Engineer: The target is the YokE-like PH domain-containing protein from Bacillaceae.

Target sequence: MKKIREYLVDVAEEQLRDEVNTTSFTKSELELLPIILEDGETVHRVMSGRADQKLGKLMATNKRVIYLRTYSAGSSDMETFYFGEIQSITQNKTKGLSGQNVDLTFTDITGYAYTVYSILNFSVPSFLEYVHAMNDQ

Starting minibinder sequence: EIEEPKIVEEIEEVDENGDAVAVLTEYDDGEIHILIADGDEELEIVLRGWTLEEAKELYRKLVRLILGQ

Backbone model:
Amino acid sequence: MKKIREYLVDVAEEQLRDEVNTTSFTKSELELLPIILEDGETVHRVMSGRADQKLGKLMATNKRVIYLRTYSAGSSDMETFYFGEIQSITQNKTKGLSGQNVDLTFTDITGYAYTVYSILNFSVPSFLEYVHAMNDQ
Amino acid sequence: EIEEPKIVEEIEEVDENGDAVAVLTEYDDGEIHILIADGDEELEIVLRGWTLEEAKELYRKLVRLILGQ
Repeated sequence: MKKIREYLVDVAEEQLRDEVNTTSFTKSELELLPIILEDGETVHRVMSGRADQKLGKLMATNKRVIYLRTYSAGSSDMETFYFGEIQSITQNKTKGLSGQNVDLTFTDITGYAYTVYSILNFSVPSFLEYVHAMNDQ
Repeated sequence: EIEEPKIVEEIEEVDENGDAVAVLTEYDDGEIHILIADGDEELEIVLRGWTLEEAKELYRKLVRLILGQ
């Protein structure tokens, strides 16, 4: 990933395009993080997934799981699951265009469920290990 | 009510295990997303004002860098 970030810096400088970023977060997400994160809250795991067709960011912090989507018009939406309030996380392996992807369903203690689709399979083990460790405390 | 953007085109690169390592998605609102991953980290690039051809060229270069790691 380091070589990719270095290349993207060169692309941004050479082509004068400020929409090319070098972090796991998009520019729109970076602008929102200071607004949505609480005092003392830090992001520890990040991966991408879709609700309907729109790609969003699934984040695990020291307090909660956040699913954030940002739109070209400047609007955003967010789903939140605080640790201690997650009843279960169900994963289902699915086929993408040519590769295997994962759908995750978060169910809270009230029975509310939310599914994030089309997550890259190799990101899921590290994310779930962290979330289960935090939620079981 | 905000209408969700719809996918116009999507291409994928997979590794030898069949896991997707890179995805380019063009939406009907004019955004093009490139998602790439190396097993530990993911990077998402949101392109606005790019042609599909320009975005595909960037995508191909990033795929070559991923496969060289």

Analyst: Every structure and binding outcome here comes from a prediction of the interface, not from measurement.

Engineer: The first trial changes the binder's E to N at position 41. What happens?

Analyst: Predicted binding is reduced, so the starting design remains the current lead. On binder strand 4, E41 rests against target M1 and forms a salt bridge with target R5. The variant cannot be placed reliably, leaving it unclear whether lost contacts or asparagine itself is responsible.

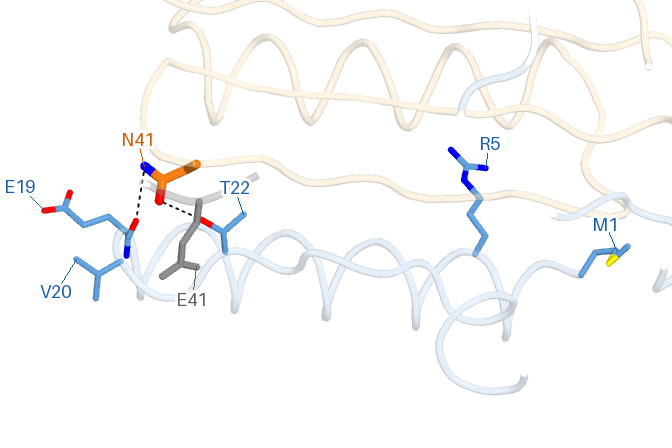
E to N at position 41, with the old side chain gray, the new one orange and target residues, including M1 and R5, blue. Each close-up shows one of several predicted models, with close polar atoms joined by dashes; the text follows the consensus of the predictions, so the two can differ.

Engineer: What about D to E at position 29 with L to Y at position 35?

Analyst: The pair is expected to hurt. Binder loop residue D29 only grazes target S72, while L35 on strand 3 sits against target S48 and L120. Tyrosine may be too bulky there, but the new pose is uncertain and neither substitution is isolated.

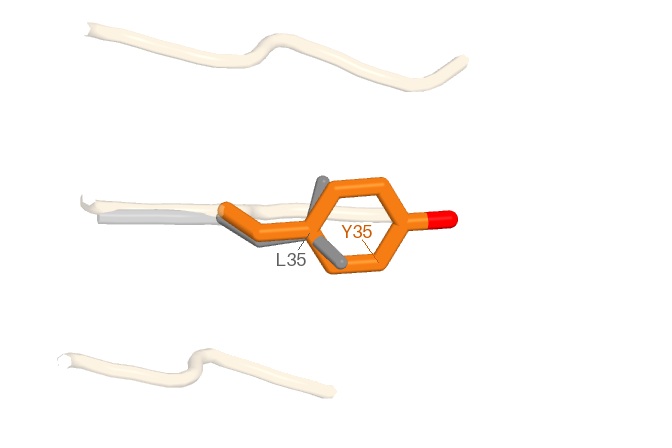
L to Y at position 35, with the old binder laid onto the new pose.

Engineer: And P to D at position 5 with E to R at position 42?

Analyst: Computed binding goes down. The binder's loop P5 lies against target K54 and Y71. Its E42, on strand 4, touches target M47 and hydrogen bonds to target S24, S48 and S123. No dependable pose emerges; a long, positive arginine plausibly disrupts that network, though losing proline could also matter.

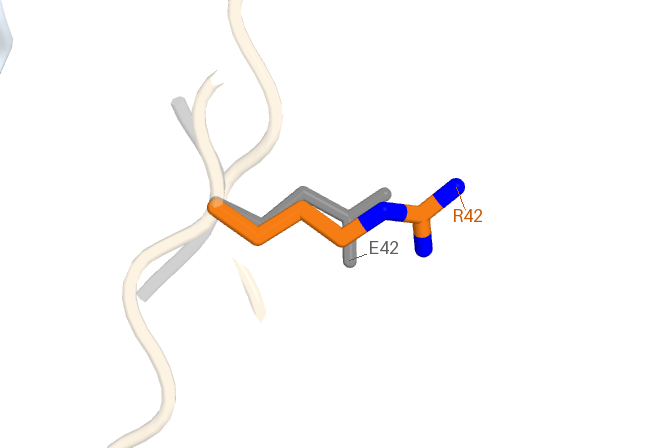
E to R at position 42, with the old binder overlaid on the new pose.

Engineer: How does L to I at position 62 fare?

Analyst: Predicted binding is essentially unchanged, and the substitution is not kept. In the binder's helix, L62 contacts target Y7 and L8, whereas isoleucine reaches only L8. Other contacts come and go, perhaps balancing out.

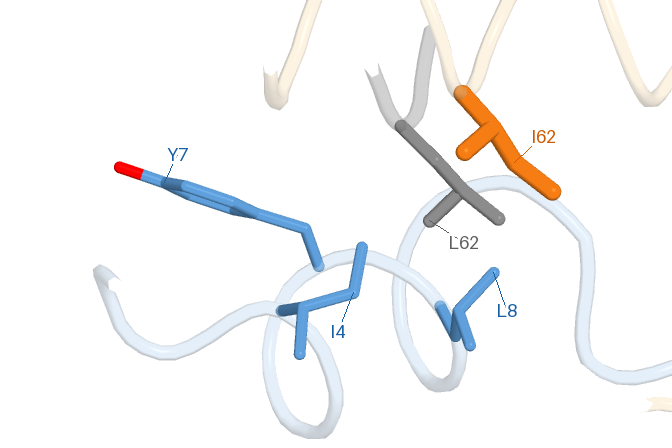
L to I at position 62, beside target I4, Y7 and L8.

Engineer: What comes of E to P at position 10 with E to T at position 54?

Analyst: The calculation disfavors them. Binder E10 on strand 1 forms a salt bridge with target R50, and helix residue E54 forms one with target R17. Both charges are removed, and proline tends to disrupt strands. Either could contribute, but there is no trustworthy pose to inspect.

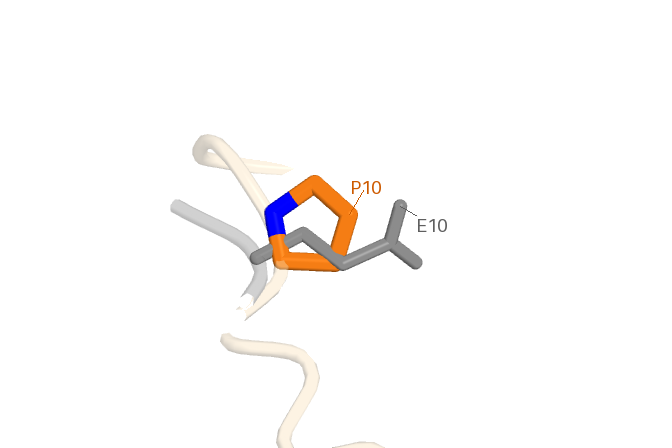
E to P at position 10, with the old binder superimposed on the new pose.

Engineer: What does E to I at position 4 do?

Analyst: Predicted binding is greatly improved, and this becomes the current lead. The binder's loop glutamate pairs with target R69 but also sits near the negative charge of target D52. Isoleucine gives up the salt bridge and nestles against D52, while binder I7, V23 and Y27 gain contacts with target R50, I119 and K54, respectively. Relief of repulsion, together with this side chain's particular shape, probably explains the gain.

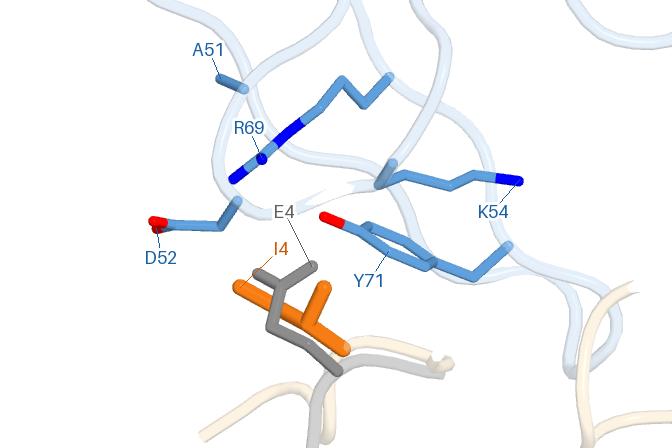
E to I at position 4, near target D52, K54, R69 and Y71.

Engineer: How about E to M at position 42 with I to Y at position 45?

Analyst: Computed binding drops sharply. Methionine cannot reproduce the side-chain hydrogen bonds from binder E42 to target S48 and S123. Further along strand 4, I45 touches target L8 and V20, where tyrosine might crowd. With the new placement uncertain, both remain suspects.

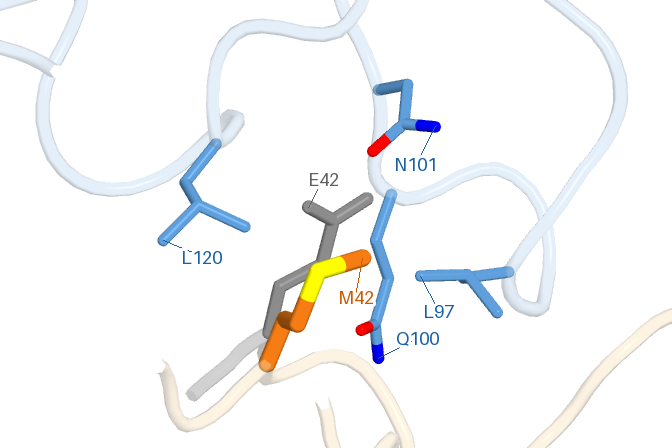
E to M at position 42, with the old binder overlaid on the new pose and target L97, Q100, N101 and L120 drawn.

Engineer: And R to T at position 48?

Analyst: It is predicted to weaken binding considerably. The binder's loop R48 leans on target E19, while the shorter threonine only brushes target R17 and E19. Despite some gains elsewhere, binder V23 and L35 lose target I119, and binder I7 loses target R50, suggesting a wider shift in fit.

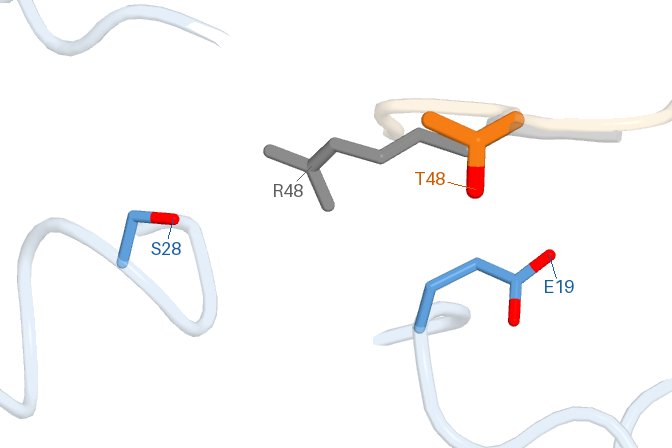
R to T at position 48, with target E19 and S28.

Engineer: Suppose we combine I to E at position 2 with E to K at position 12?

Analyst: That is expected to hurt badly. The binder's loop I2 contacts target Y71, S75 and D77, and its strand 1 residue E12 hydrogen bonds to target S98. Glutamate near D77 could be repelled, but the pose is unresolved and lysine may share responsibility.

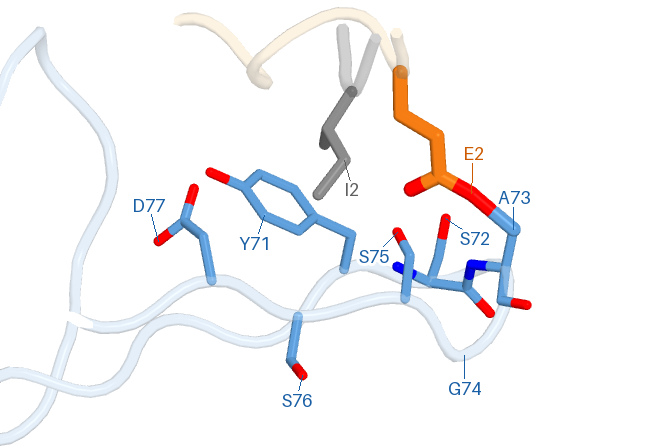
I to E at position 2, beside target Y71, S75 and D77.

Engineer: What about Y to Q at position 27 with A to R at position 37?

Analyst: Predicted binding is greatly reduced. Binder Y27 on strand 2 hydrogen bonds to the backbone of target Q53 and L55 and lies against target K54. Binder A37 on strand 3 meets target F122. Removing the ring or crowding that phenylalanine with a large charged group could explain it, though the variant has no reliable pose.

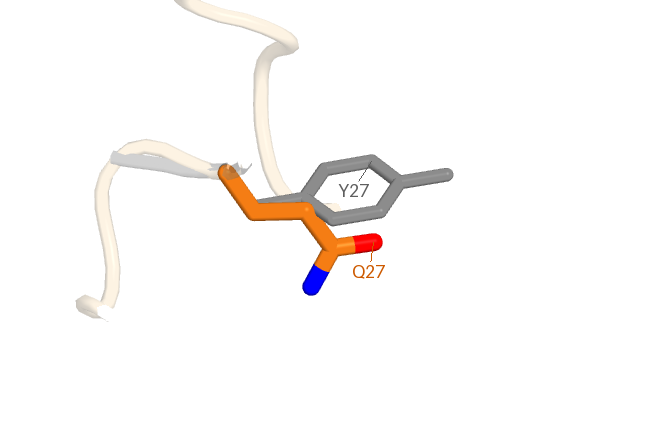
Y to Q at position 27, with the old binder laid over the new pose.

Engineer: Next is L to Y at position 35 with I to V at position 36.

Analyst: The calculation strongly disfavors this pair. On the binder's strand 3, L35 contacts target S48, I119 and L120, and I36 contacts the target's I4. The new contacts are uncertain. Tyrosine at 35 now appears in two disfavored pairs, suggesting a poor fit on this largely hydrophobic patch without proving it.

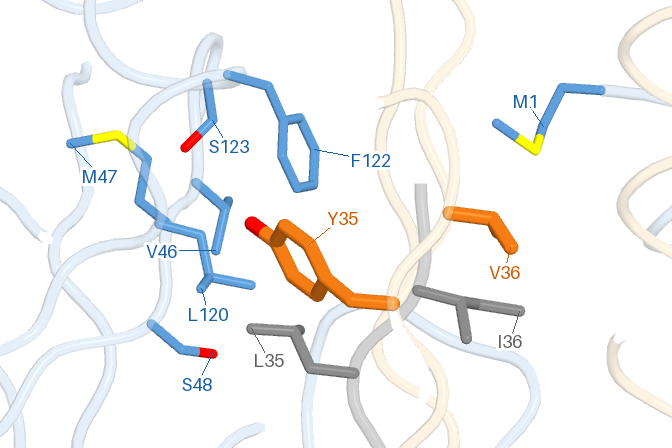
L to Y at position 35 and I to V at position 36, near target M47, S48, L120 and F122.

Engineer: How do E to V at position 3 and E to H at position 41 fare?

Analyst: Computed binding goes up, and both join the current lead. Binder loop position 3 scarcely reaches target Y71 with either residue. Binder H41 gives up the salt bridge to target R5 and only skims target S24 and F122, while binder L58 gains contact with target L8. That bridge appears dispensable, but the contacts do not clearly explain the gain.

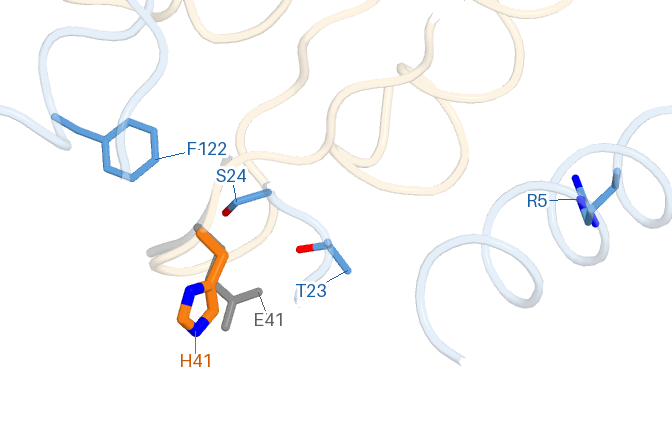
E to H at position 41, with target R5, T23, S24 and F122.

Engineer: What follows from L to I at position 58?

Analyst: Predicted binding falls steeply. The binder's helical L58 rests on target Y7 and L8, and the isoleucine variant cannot be placed with confidence. Branching closer to the backbone may disturb the helix or its packing.

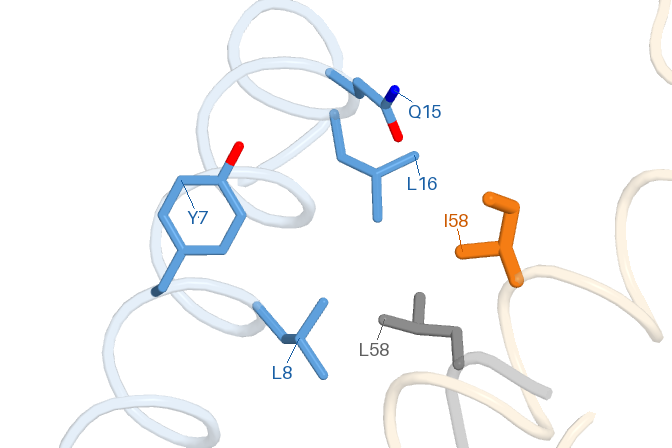
L to I at position 58, near target Y7, L8, Q15 and L16.

Engineer: And D to H at position 29 with G to V at position 39?

Analyst: Together they are predicted to weaken binding greatly. Both sit in binder loops: D29 now hydrogen bonds to target S72, and G39 lightly touches target F122. Histidine might lose that bond, or valine might strain a turn that suits glycine. The uncertain pose cannot distinguish these.

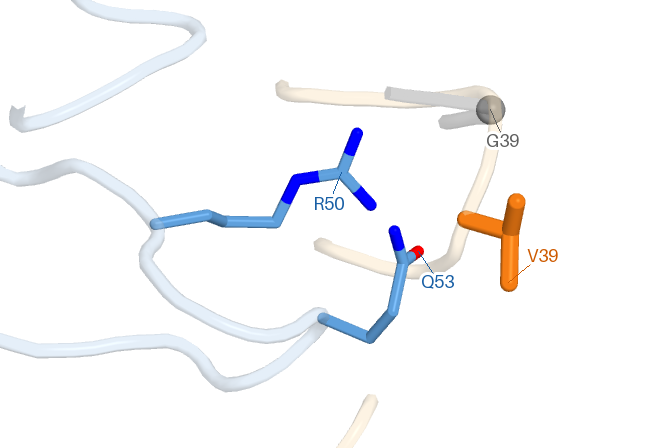
G to V at position 39, with the old binder overlaid on the new pose and target R50 and Q53 drawn.

Engineer: What about L to F at position 35 with L to Q at position 43?

Analyst: Computed binding goes far down. Binder L35 fits against target S48, I119 and L120, while L43 on strand 4 hardly reaches target Q15 and T23. An aromatic ring may again be too large, although glutamine could unsettle the binder itself. No convincing pose settles it.

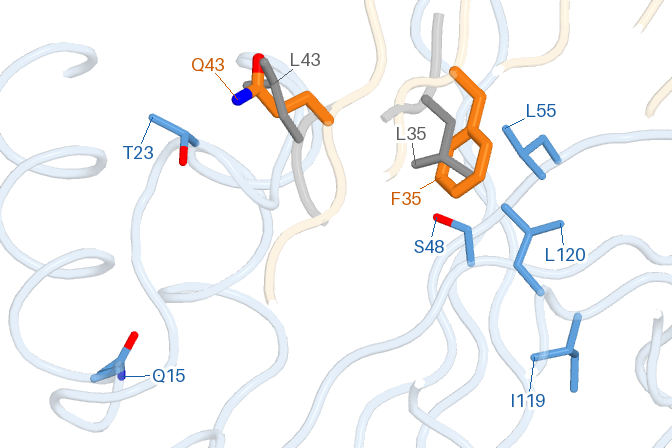
L to F at position 35 and L to Q at position 43, with target Q15, T23, S48, I119 and L120.

Engineer: And L to Q at position 35 with E to V at position 42?

Analyst: These are heavily disfavored by the calculation. Glutamine puts a polar group where binder L35 meets target I119 and L120, while valine removes the carboxylate that bonds to target S48 and S123. Both look chemically mismatched, but their effects are inseparable and the new arrangement is uncertain.

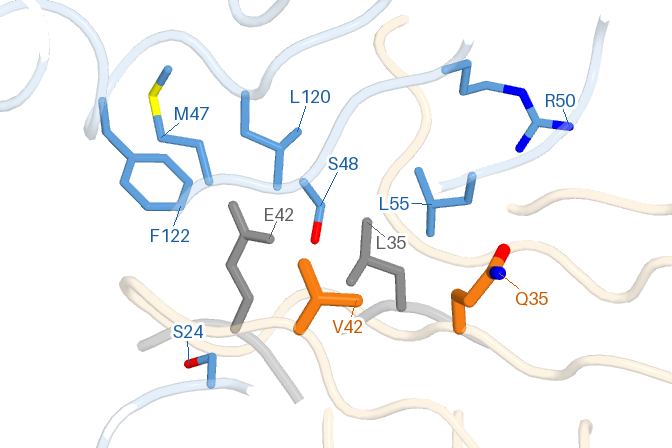
E to V at position 42 and L to Q at position 35, near target S24, M47, S48 and L120.

Engineer: What does A to M at position 20 do?

Analyst: It is expected to hurt. The binder's loop alanine has only marginal contact with target I119 and L120. Methionine does settle against L120, but binder I7, V23 and L58 lose contact with target R50, I119 and L8, respectively. The local gain seems to cost fit elsewhere.

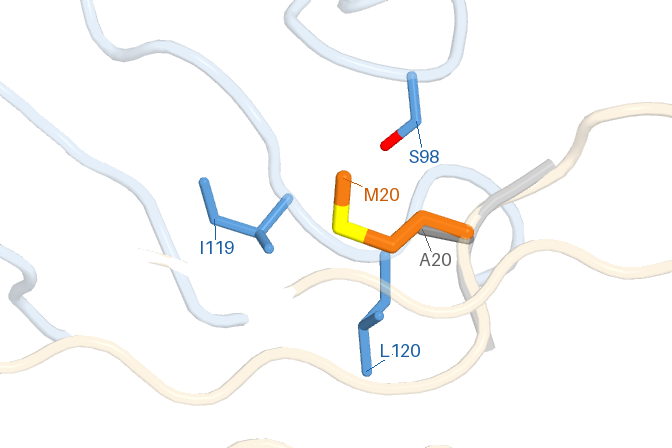
A to M at position 20, beside target S98, I119 and L120.

Engineer: How about I to L at position 4?

Analyst: Predicted binding is much reduced. Binder I4 lies against target D52, and leucine yields no dependable pose. Both are uncharged and equal in size, so this position apparently depends on shape as well as charge.

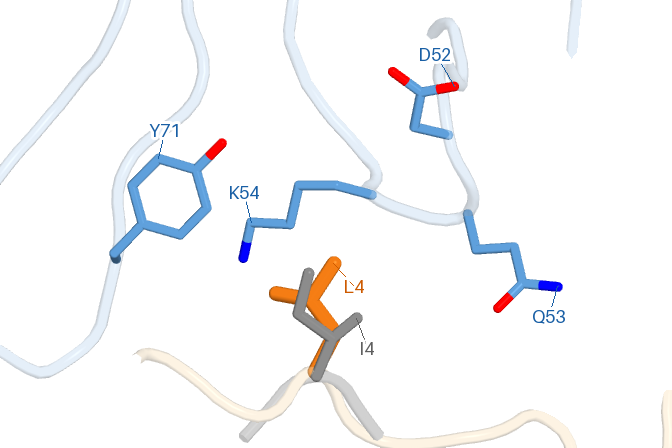
I to L at position 4, with the old binder overlaid on the new pose and target D52, Q53, K54 and Y71 drawn.

Engineer: What happens with E to Q at position 12 and E to H at position 44?

Analyst: The pair is predicted to strengthen binding, and both are kept. Binder Q12 retains contact with target S98 and adds a hydrogen bond to it. On binder strand 4, E44 forms a salt bridge with target K57 but lies near the like charge of target E29. Histidine hydrogen bonds to K57 instead, keeps touching target T26 and adds target L55. Less repulsion plausibly helps, though neither substitution can take sole credit.

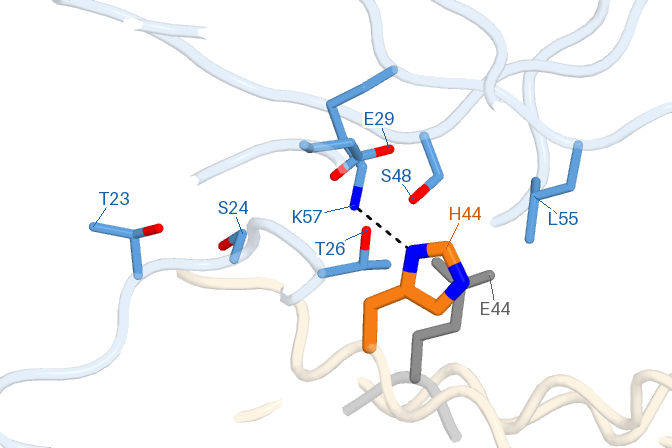
E to H at position 44, with target T26, E29, L55 and K57.

Engineer: Which design ranks best overall?

Analyst: The current lead, with predicted binding far above the start. It carries E to V at position 3, E to I at position 4, E to Q at position 12, and E to H at positions 41 and 44.

Final sequence: EIVIPKIVEEIQEVDENGDAVAVLTEYDDGEIHILIADGDHELHIVLRGWTLEEAKELYRKLVRLILGQ

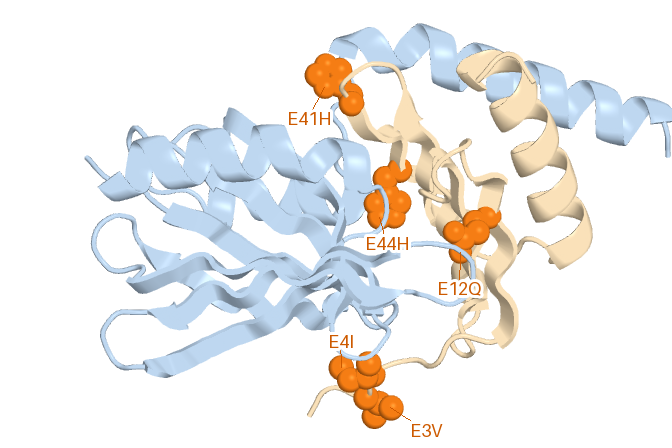
The final complex, with the target pale blue, the binder pale orange and side chains that differ from the start as orange spheres.

Engineer: What does this target want from a binder?

Analyst: The predictions favor nonpolar binder residues I2, I4 and P5 around target Y71, with isoleucine preferred over glutamate or leucine beside target D52. They also favor keeping binder L35 and A37 against target I119 and F122.

The modelled polar anchors are binder E42 at target S24, S48 and S123, binder Y27 at the backbone of target Q53 and L55, and salt bridges from binder E10 and E31 to target R50 and K54. Binder Q12 and H44 are favored together as hydrogen-bonding partners for target S98 and K57. Single substitutions also support keeping binder A20, R48 and L58.

The predictions argue against acidic side chains near target D52 and, more tentatively, target E29 and D77. They also discourage aromatic or polar replacements for binder L35 and replacing binder E42, though that evidence comes only from paired substitutions.